# Side-chain replacements in a minibinder against a *Chromatocurvus* nucleotidyltransferase domain protein

The target is the polymerase beta nucleotidyltransferase domain-containing protein from *Chromatocurvus halotolerans*.

Target sequence: MAREYTRCPVWTDQLRIFTLKPSTREQIALSTQNANLSDDPAPLERLSGFLRDQPDVEFAVLVGSRADGSAIPCSDWDIALQLQRKENTYMGELARMETLRHEAATLLDTDPDRVDLISAPSAKLAMRDLIANHGIVLTDSTSLPWLHFLQRTWRDLEDYYWDDLYGS

Starting binder: MPSLPEIARFEPETAYEAGQALELYIEYQERNPGPPSPEARELAERLIEIIRREGIRAYIESRRRAR

All structures and binding effects described here came from computation, and none was measured.

## Design 1: Leu22Phe/Glu23Asp

Introducing Leu22Phe/Glu23Asp into helix 2 of the starting binder was predicted to boost binding. Leu22 had rested against the target's Trp154, whereas the larger phenylalanine ring also reached Leu147, Leu150 and Gln151. Glu23 had only grazed target Gln151, but the shorter aspartate hydrogen-bonded to it and formed a salt bridge with Arg155. Better hydrophobic filling and charge pairing could both have helped. This design became the reference, the one to build on and compare against.

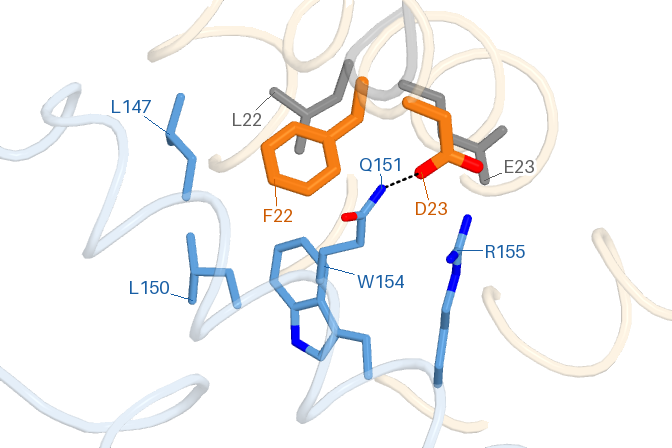
Leu22Phe/Glu23Asp, with old side chains in gray, new ones in orange and target Leu147, Leu150, Gln151, Trp154 and Arg155 in blue. These views use one predicted model apiece and draw its polar contacts as dashes; only those that persist from model to model count as bonds in the text.

## Design 2: Ala44Val/Tyr59Pro

Ala44Val/Tyr59Pro gave a predicted gain. In helix 3, the branched valine kept alanine's contact with target Thr142 and extended to Leu147, plausibly filling spare room. In the binder's loop, Tyr59 had made only marginal contact with target Trp154, and proline made no lasting contact, so any benefit from it was probably indirect. Both replacements entered the reference.

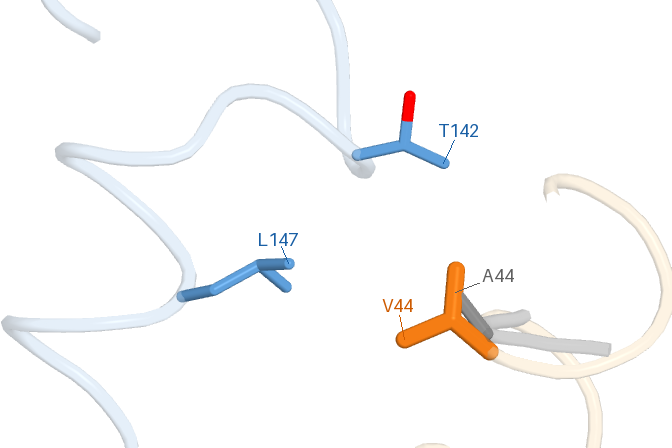
Ala44Val with target Thr142 and Leu147.

## Design 3: Glu30Leu/Arg57Lys/Arg63Leu

The combination Glu30Leu/Arg57Lys/Arg63Leu was predicted to be neutral. Leu30 still lay against target Leu144 but could not make glutamate's hydrogen bond to His148, which binder Ile26 now contacted. Neither residue at position 57 engaged the target steadily, and Leu63 merely brushed Glu158. The hydrogen bond appeared dispensable in this setting, and the reference was kept.

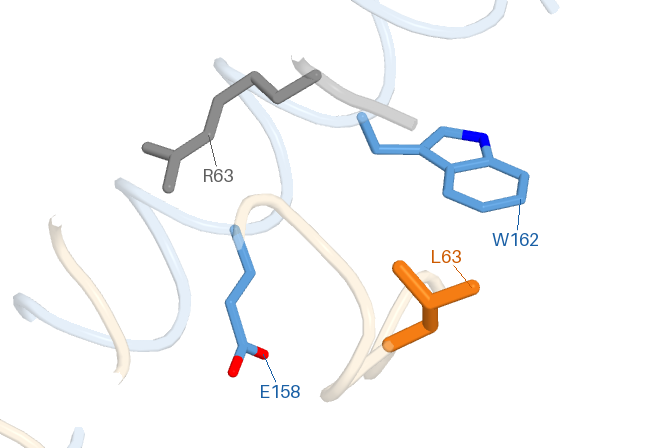
Arg63Leu with target Glu158 and Trp162, the old binder overlaid on the new pose.

## Design 4: Glu30Asp/Arg52Ala

With Glu30Asp/Arg52Ala came a large predicted loss. Asp30 preserved the hydrogen bond to target His148 but no longer reached Leu144. Arg52, in helix 3, had hydrogen-bonded to the target backbone at Ala132, Asn133 and Gly135. Alanine, which has no side-chain donor, touched target Lys21 instead, and the binder shifted. Losing that anchor was the likelier cause, though it was not tested alone. Neither replacement was retained.

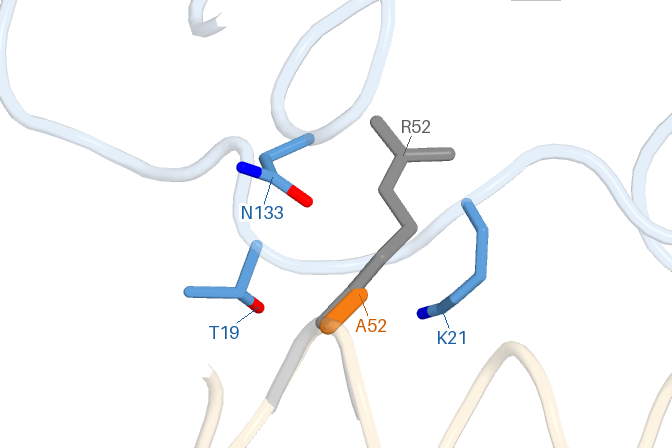
Arg52Ala with target Thr19, Lys21 and Asn133, the old binder overlaid on the new pose.

## Design 5: Phe22Met/Arg41Tyr/Arg63Lys

Phe22Met/Arg41Tyr/Arg63Lys was predicted to diminish binding sharply. Of phenylalanine's target partners, the flexible methionine kept only Leu147. Tyr41 stayed against target Thr142 but lacked arginine's hydrogen bond to it and its salt bridge with Asp140. Lys63 picked up target Trp162 as the pose moved, apparently too little to compensate. The design was dropped.

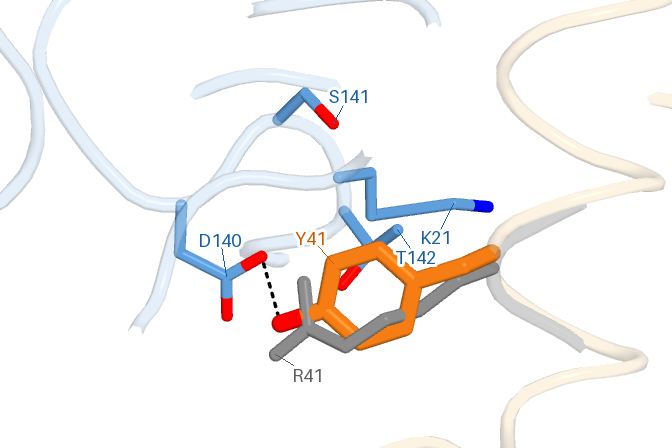
Arg41Tyr with target Lys21, Asp140, Ser141 and Thr142, the old binder overlaid on the new pose.

## Design 6: Phe22Tyr/Ile26Asn

The pair Phe22Tyr/Ile26Asn was predicted to be strongly deleterious and was discarded. In the reference, both positions had covered target Leu147 and Gln151. The new binder could not be placed reliably, so its contacts were unknown. One possible explanation was the cost of burying a hydroxyl and an amide against a largely nonpolar surface.

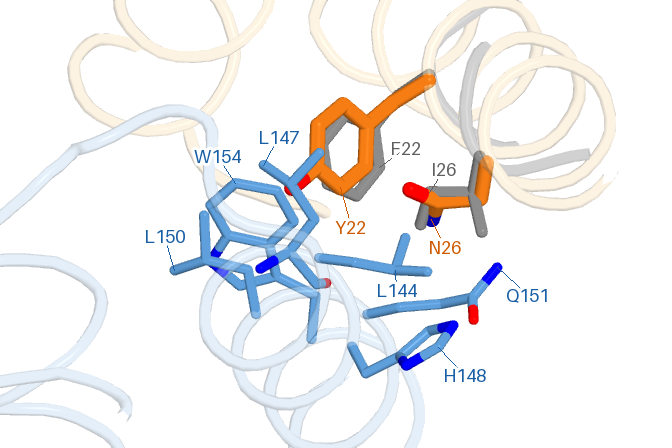
Phe22Tyr/Ile26Asn laid onto the reference pose, with target Leu144, Leu147, His148, Leu150, Gln151 and Trp154.

## Design 7: Arg41Asp/Ile51Thr

A large predicted loss followed Arg41Asp/Ile51Thr in helix 3. Asp41 still hydrogen-bonded to target Thr142, but the charge reversal removed the salt bridge with Asp140 and may have repelled it. Thr51 offered target Trp154 less nonpolar surface than isoleucine had. The binder also moved, and its Arg52 lost hydrogen bonds to the backbone of target Asn133 and Gly135. The reference stood.

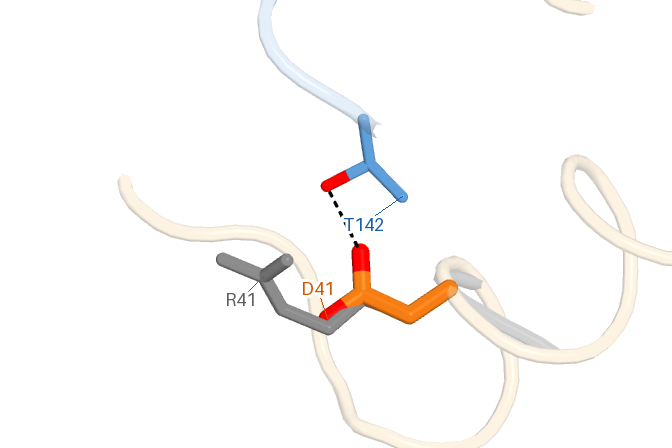
Arg41Asp with target Thr142, the old binder overlaid on the new pose.

## Design 8: Gly19Leu/Gln29Arg/Ile60Val

Gly19Leu/Gln29Arg/Ile60Val was predicted to be beneficial. Gly19, in helix 2, had no side chain to offer, while leucine lay against target Trp154 and Arg155. Leucine also generally suits a helix better. Arg29 reproduced glutamine's contact with target Leu144 and its hydrogen bond to the Thr142 backbone. In helix 4, Val60 met target Trp162, where Ile60 had lacked a steady partner in the reference. The added nonpolar contacts probably outweighed those that binder Glu30 and Glu45 gave up, and this design became the reference.

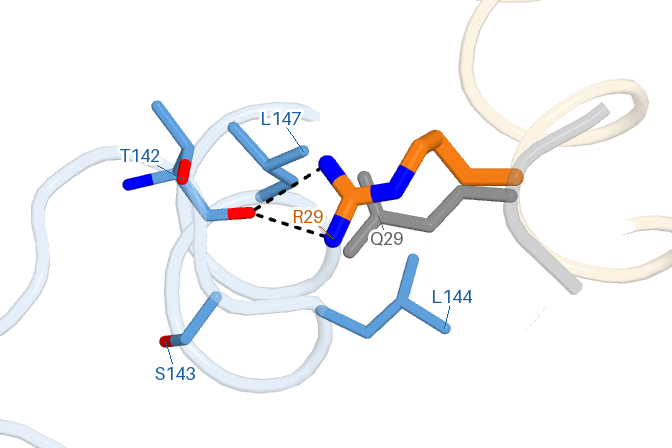
Gln29Arg with target Thr142, Ser143, Leu144 and Leu147.

## Design 9: Leu19Trp/Phe22Leu

For Leu19Trp/Phe22Leu, the result was a predicted loss. Trp19 kept leucine's target contacts and added Glu158, but Leu22 withdrew from Leu147, Leu150 and Gln151, holding only Trp154. Extra bulk at position 19 seemingly did not make up for thinner packing at position 22, and may have carried its own cost. The pair was set aside.

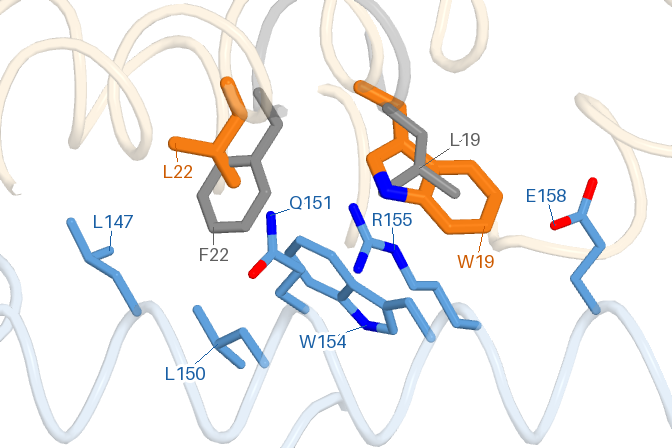
Leu19Trp/Phe22Leu with target Leu147, Leu150, Gln151, Trp154, Arg155 and Glu158.

## Design 10: Tyr16Trp/Arg67Gln

Tyr16Trp/Arg67Gln left predicted binding essentially unchanged. Tryptophan, like tyrosine before it, only skimmed target Glu158, and the binder's last residue made no stable contact in either form. Both positions seemed too peripheral for these changes to matter, and neither was adopted.

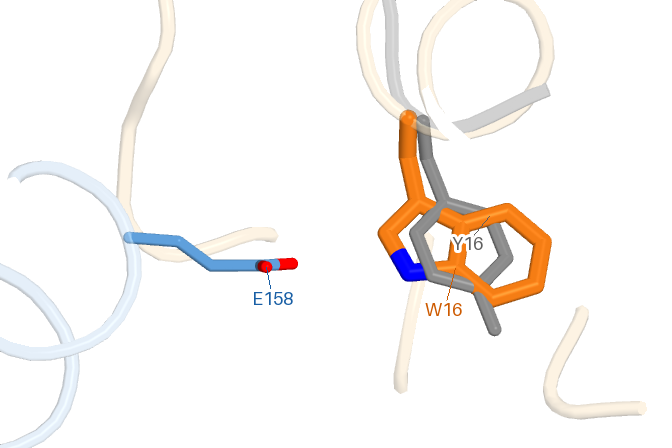
Tyr16Trp with target Glu158.

## Design 11: Gln20Arg/Ile56Pro

The predicted effect of Gln20Arg/Ile56Pro was neutral. Arg20 gave up glutamine's faint contact with target Arg155. In the loop, Pro56 kept isoleucine's packing against target Trp154, Leu157 and Glu158. The pose shifted, and the backbone of binder residues 56 and 58 hydrogen-bonded to target Asn133 and Asp129, respectively. These new bonds brought no evident advantage, so the reference remained.

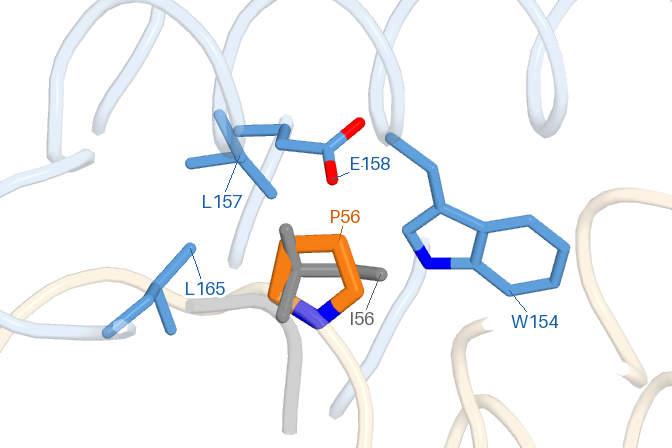
Ile56Pro with target Trp154, Leu157, Glu158 and Leu165.

## Design 12: Gln20Arg/Ile56Pro/Pro59Ile

Gln20Arg/Ile56Pro/Pro59Ile produced neither a predicted gain nor a loss. Arg20 again had no steady partner. Pro56 now lay against target Leu157 and Tyr161, leaving Trp154 and Glu158, while Ile59 settled on Glu158, which proline had scarcely reached. The loop appeared able to trade one set of contacts for another. Nothing was carried forward.

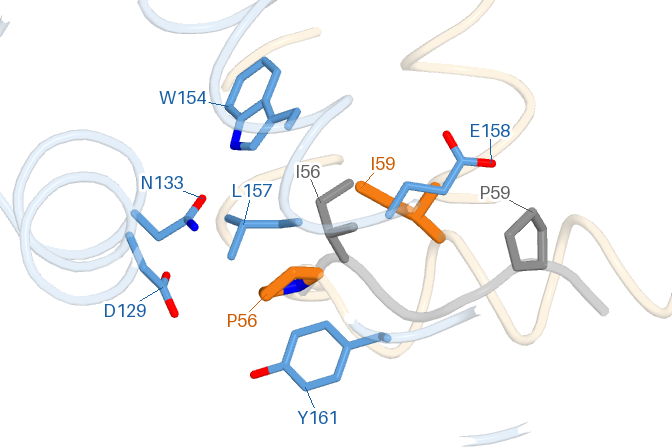
Ile56Pro/Pro59Ile with target Asp129, Asn133, Trp154, Leu157, Glu158 and Tyr161.

## Design 13: Pro59Ile/Arg67Gln

Pro59Ile/Arg67Gln was predicted to be neutral. With isoleucine at position 56, Ile59 found no lasting target contact, and Gln67 only grazed Trp162. Binder Arg57 gained a salt bridge with target Asp164, while Ile26 and Arg29 lost contact with target His148 and Leu144, perhaps an even exchange. The reference was unchanged.

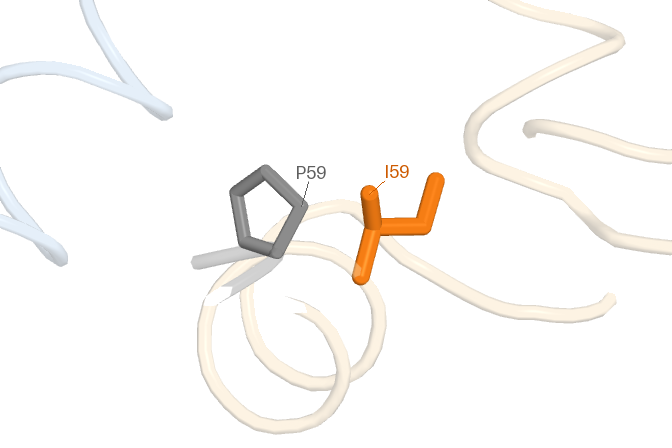
Pro59Ile, the old binder overlaid on the new pose, with no target residue near enough to draw.

## Design 14: Leu19Phe/Arg63Tyr

Predicted binding held level with Leu19Phe/Arg63Tyr. Phe19 covered target Trp154 and Arg155 just as leucine had, suggesting that either hydrophobic side chain could serve. Tyr63 had a weaker hold on target Trp162 than arginine, at no apparent cost. The pair was not kept.

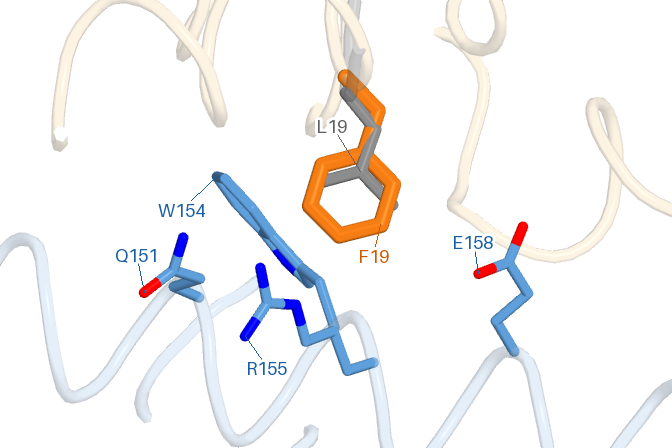
Leu19Phe with target Gln151, Trp154, Arg155 and Glu158.

## Design 15: Leu19Val/Arg52Phe

Leu19Val/Arg52Phe was predicted to diminish binding. Valine, shorter than leucine, fell out of contact with target Trp154 and Arg155. In a shifted pose, Phe52 leaned on target Lys21, Asn133 and Trp154, but its ring could not supply arginine's hydrogen bonds to the target backbone. Either deficit could have contributed, and the design was dropped.

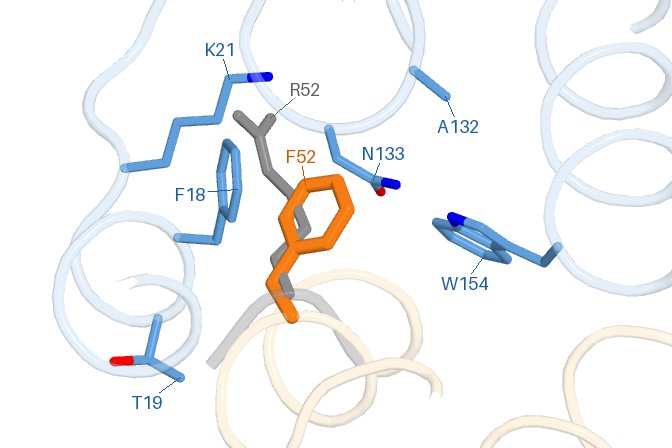
Arg52Phe with target Phe18, Thr19, Lys21, Ala132, Asn133 and Trp154, the old binder overlaid on the new pose.

## Design 16: Phe22Ser/Arg52His

Phe22Ser/Arg52His brought a large predicted loss. The small, polar Ser22 hydrogen-bonded to target Gln151 but abandoned all of phenylalanine's packing. His52 bonded to the backbone of target Ala132 in place of Asn133 and Gly135, and binder Arg29 and Glu30 also lost their hydrogen bonds. The new polar contacts seemed poor substitutes for the old interactions, so the reference stayed.

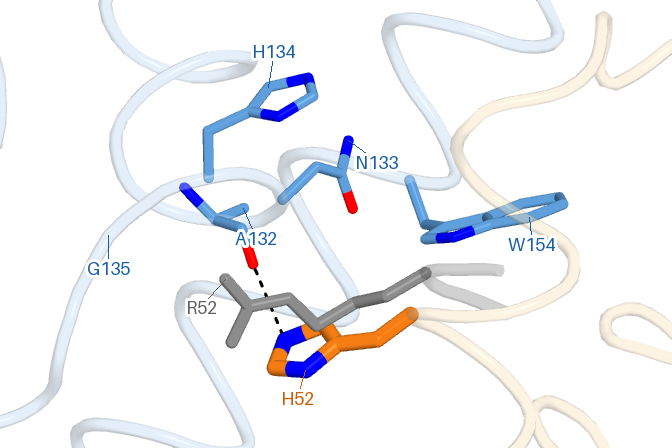
Arg52His with target Ala132, Asn133, His134, Gly135 and Trp154.

## Design 17: Leu19Gln/Ile51Phe

The replacements Leu19Gln/Ile51Phe were predicted to be deleterious. The polar Gln19 only brushed the target's Trp154 and Arg155, where leucine had packed, along with Glu158. Phe51 stayed on target Trp154, but neighboring binder Ile48 lost its contact there, possibly crowded out by the ring. Poorer coverage of that tryptophan was a plausible cause. Neither change was adopted.

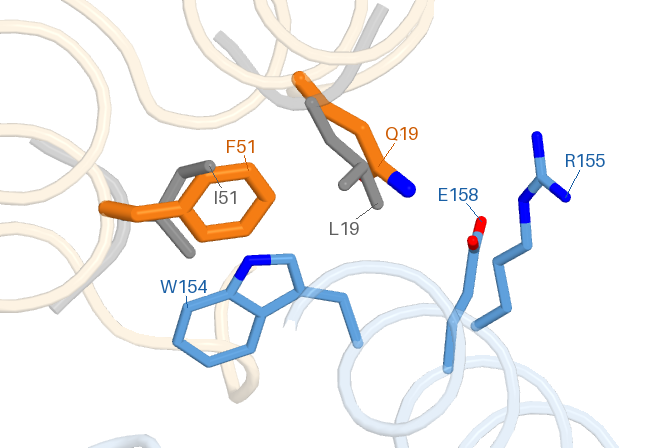
Leu19Gln/Ile51Phe with target Trp154, Arg155 and Glu158.

## Design 18: Tyr16Phe/Phe22Leu/Val60Ile

Tyr16Phe/Phe22Leu/Val60Ile was predicted to be neutral overall. As in design 9, Leu22 held only target Trp154. However, Phe16 sat more closely on target Glu158 than tyrosine had, and Ile60 extended beyond Trp162 to Glu158, Tyr161, Leu165 and Tyr166. These additions may have offset the smaller side chain at position 22. The reference was retained.

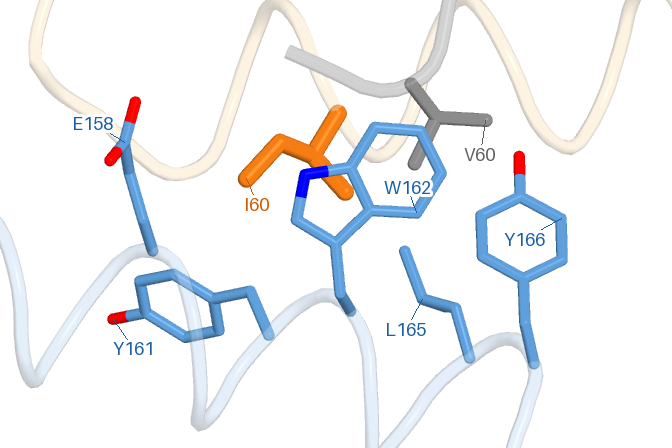
Val60Ile with target Glu158, Tyr161, Trp162, Leu165 and Tyr166, the old binder overlaid on the new pose.

## Design 19: Phe22Trp/Arg41Leu/Val60Trp

With Phe22Trp/Arg41Leu/Val60Trp, the predicted loss was large. Trp22 kept phenylalanine's partners and added a hydrogen bond to the backbone of target Leu147, while Leu41 touched Thr142 as arginine had. However, Trp60 lost valine's contact with target Trp162, and binder Val44 came away from Thr142 and Leu147. The bulky rings may have disturbed the fit, though the contacts did not fully explain so large a drop. The design was discarded.

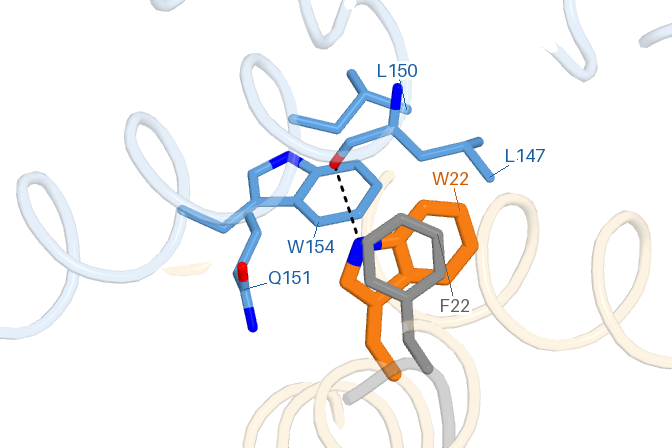
Phe22Trp with target Leu147, Leu150, Gln151 and Trp154.

## The final design

Design 8 was the best overall, combining Gly19Leu/Leu22Phe/Glu23Asp/Gln29Arg/Ala44Val/Tyr59Pro/Ile60Val. It showed a large predicted gain over the starting binder, and its interface was modelled with confidence.

Final binder: MPSLPEIARFEPETAYEALQAFDLYIEYRERNPGPPSPEARELVERLIEIIRREGIRAPVESRRRAR

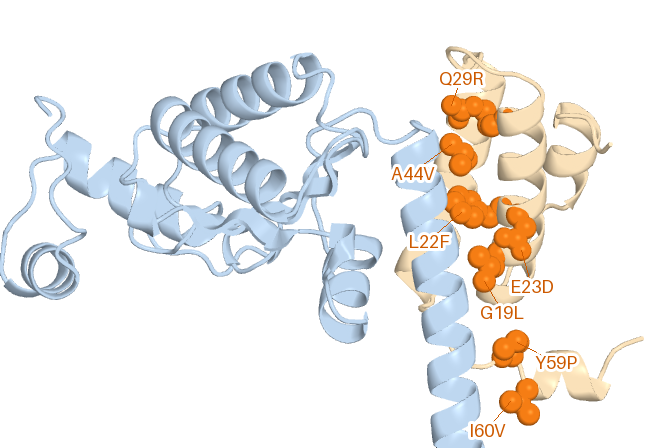
The whole final complex, with the target in pale blue, the binder in pale orange and side chains that differ from the start as orange spheres.

## What the target wants from a binder

The predictions favored nonpolar coverage of the target's Leu147, Leu150 and Trp154. Binder Phe22 spanned this patch, supported by Tyr25, Ile26, Val44, Ile48 and Ile51. Leucine or phenylalanine suited position 19, beside target Trp154 and Arg155. Farther along, isoleucine or proline at 56 and valine or isoleucine at 60 fitted the surface running from target Leu157 to Trp162.

Around this core, the favored polar residues were Asp23, paired with target Gln151 and Arg155; Arg52, bonded to the backbone of target Asn133 and Gly135; and arginine or glutamine at 29, bonded to the backbone of target Thr142. Binder positions 16, 20, 57, 59, 63 and 67 appeared tolerant.

The predictions argued against small or polar residues at 19 and 22, asparagine at 26, tryptophan at 22 or 60, and departures from Ile51 or Arg52. Every design that replaced Arg41 also showed a large predicted loss, even though its salt bridge was absent from the final model. Because replacements always came in groups, these preferences remained inferences from combinations.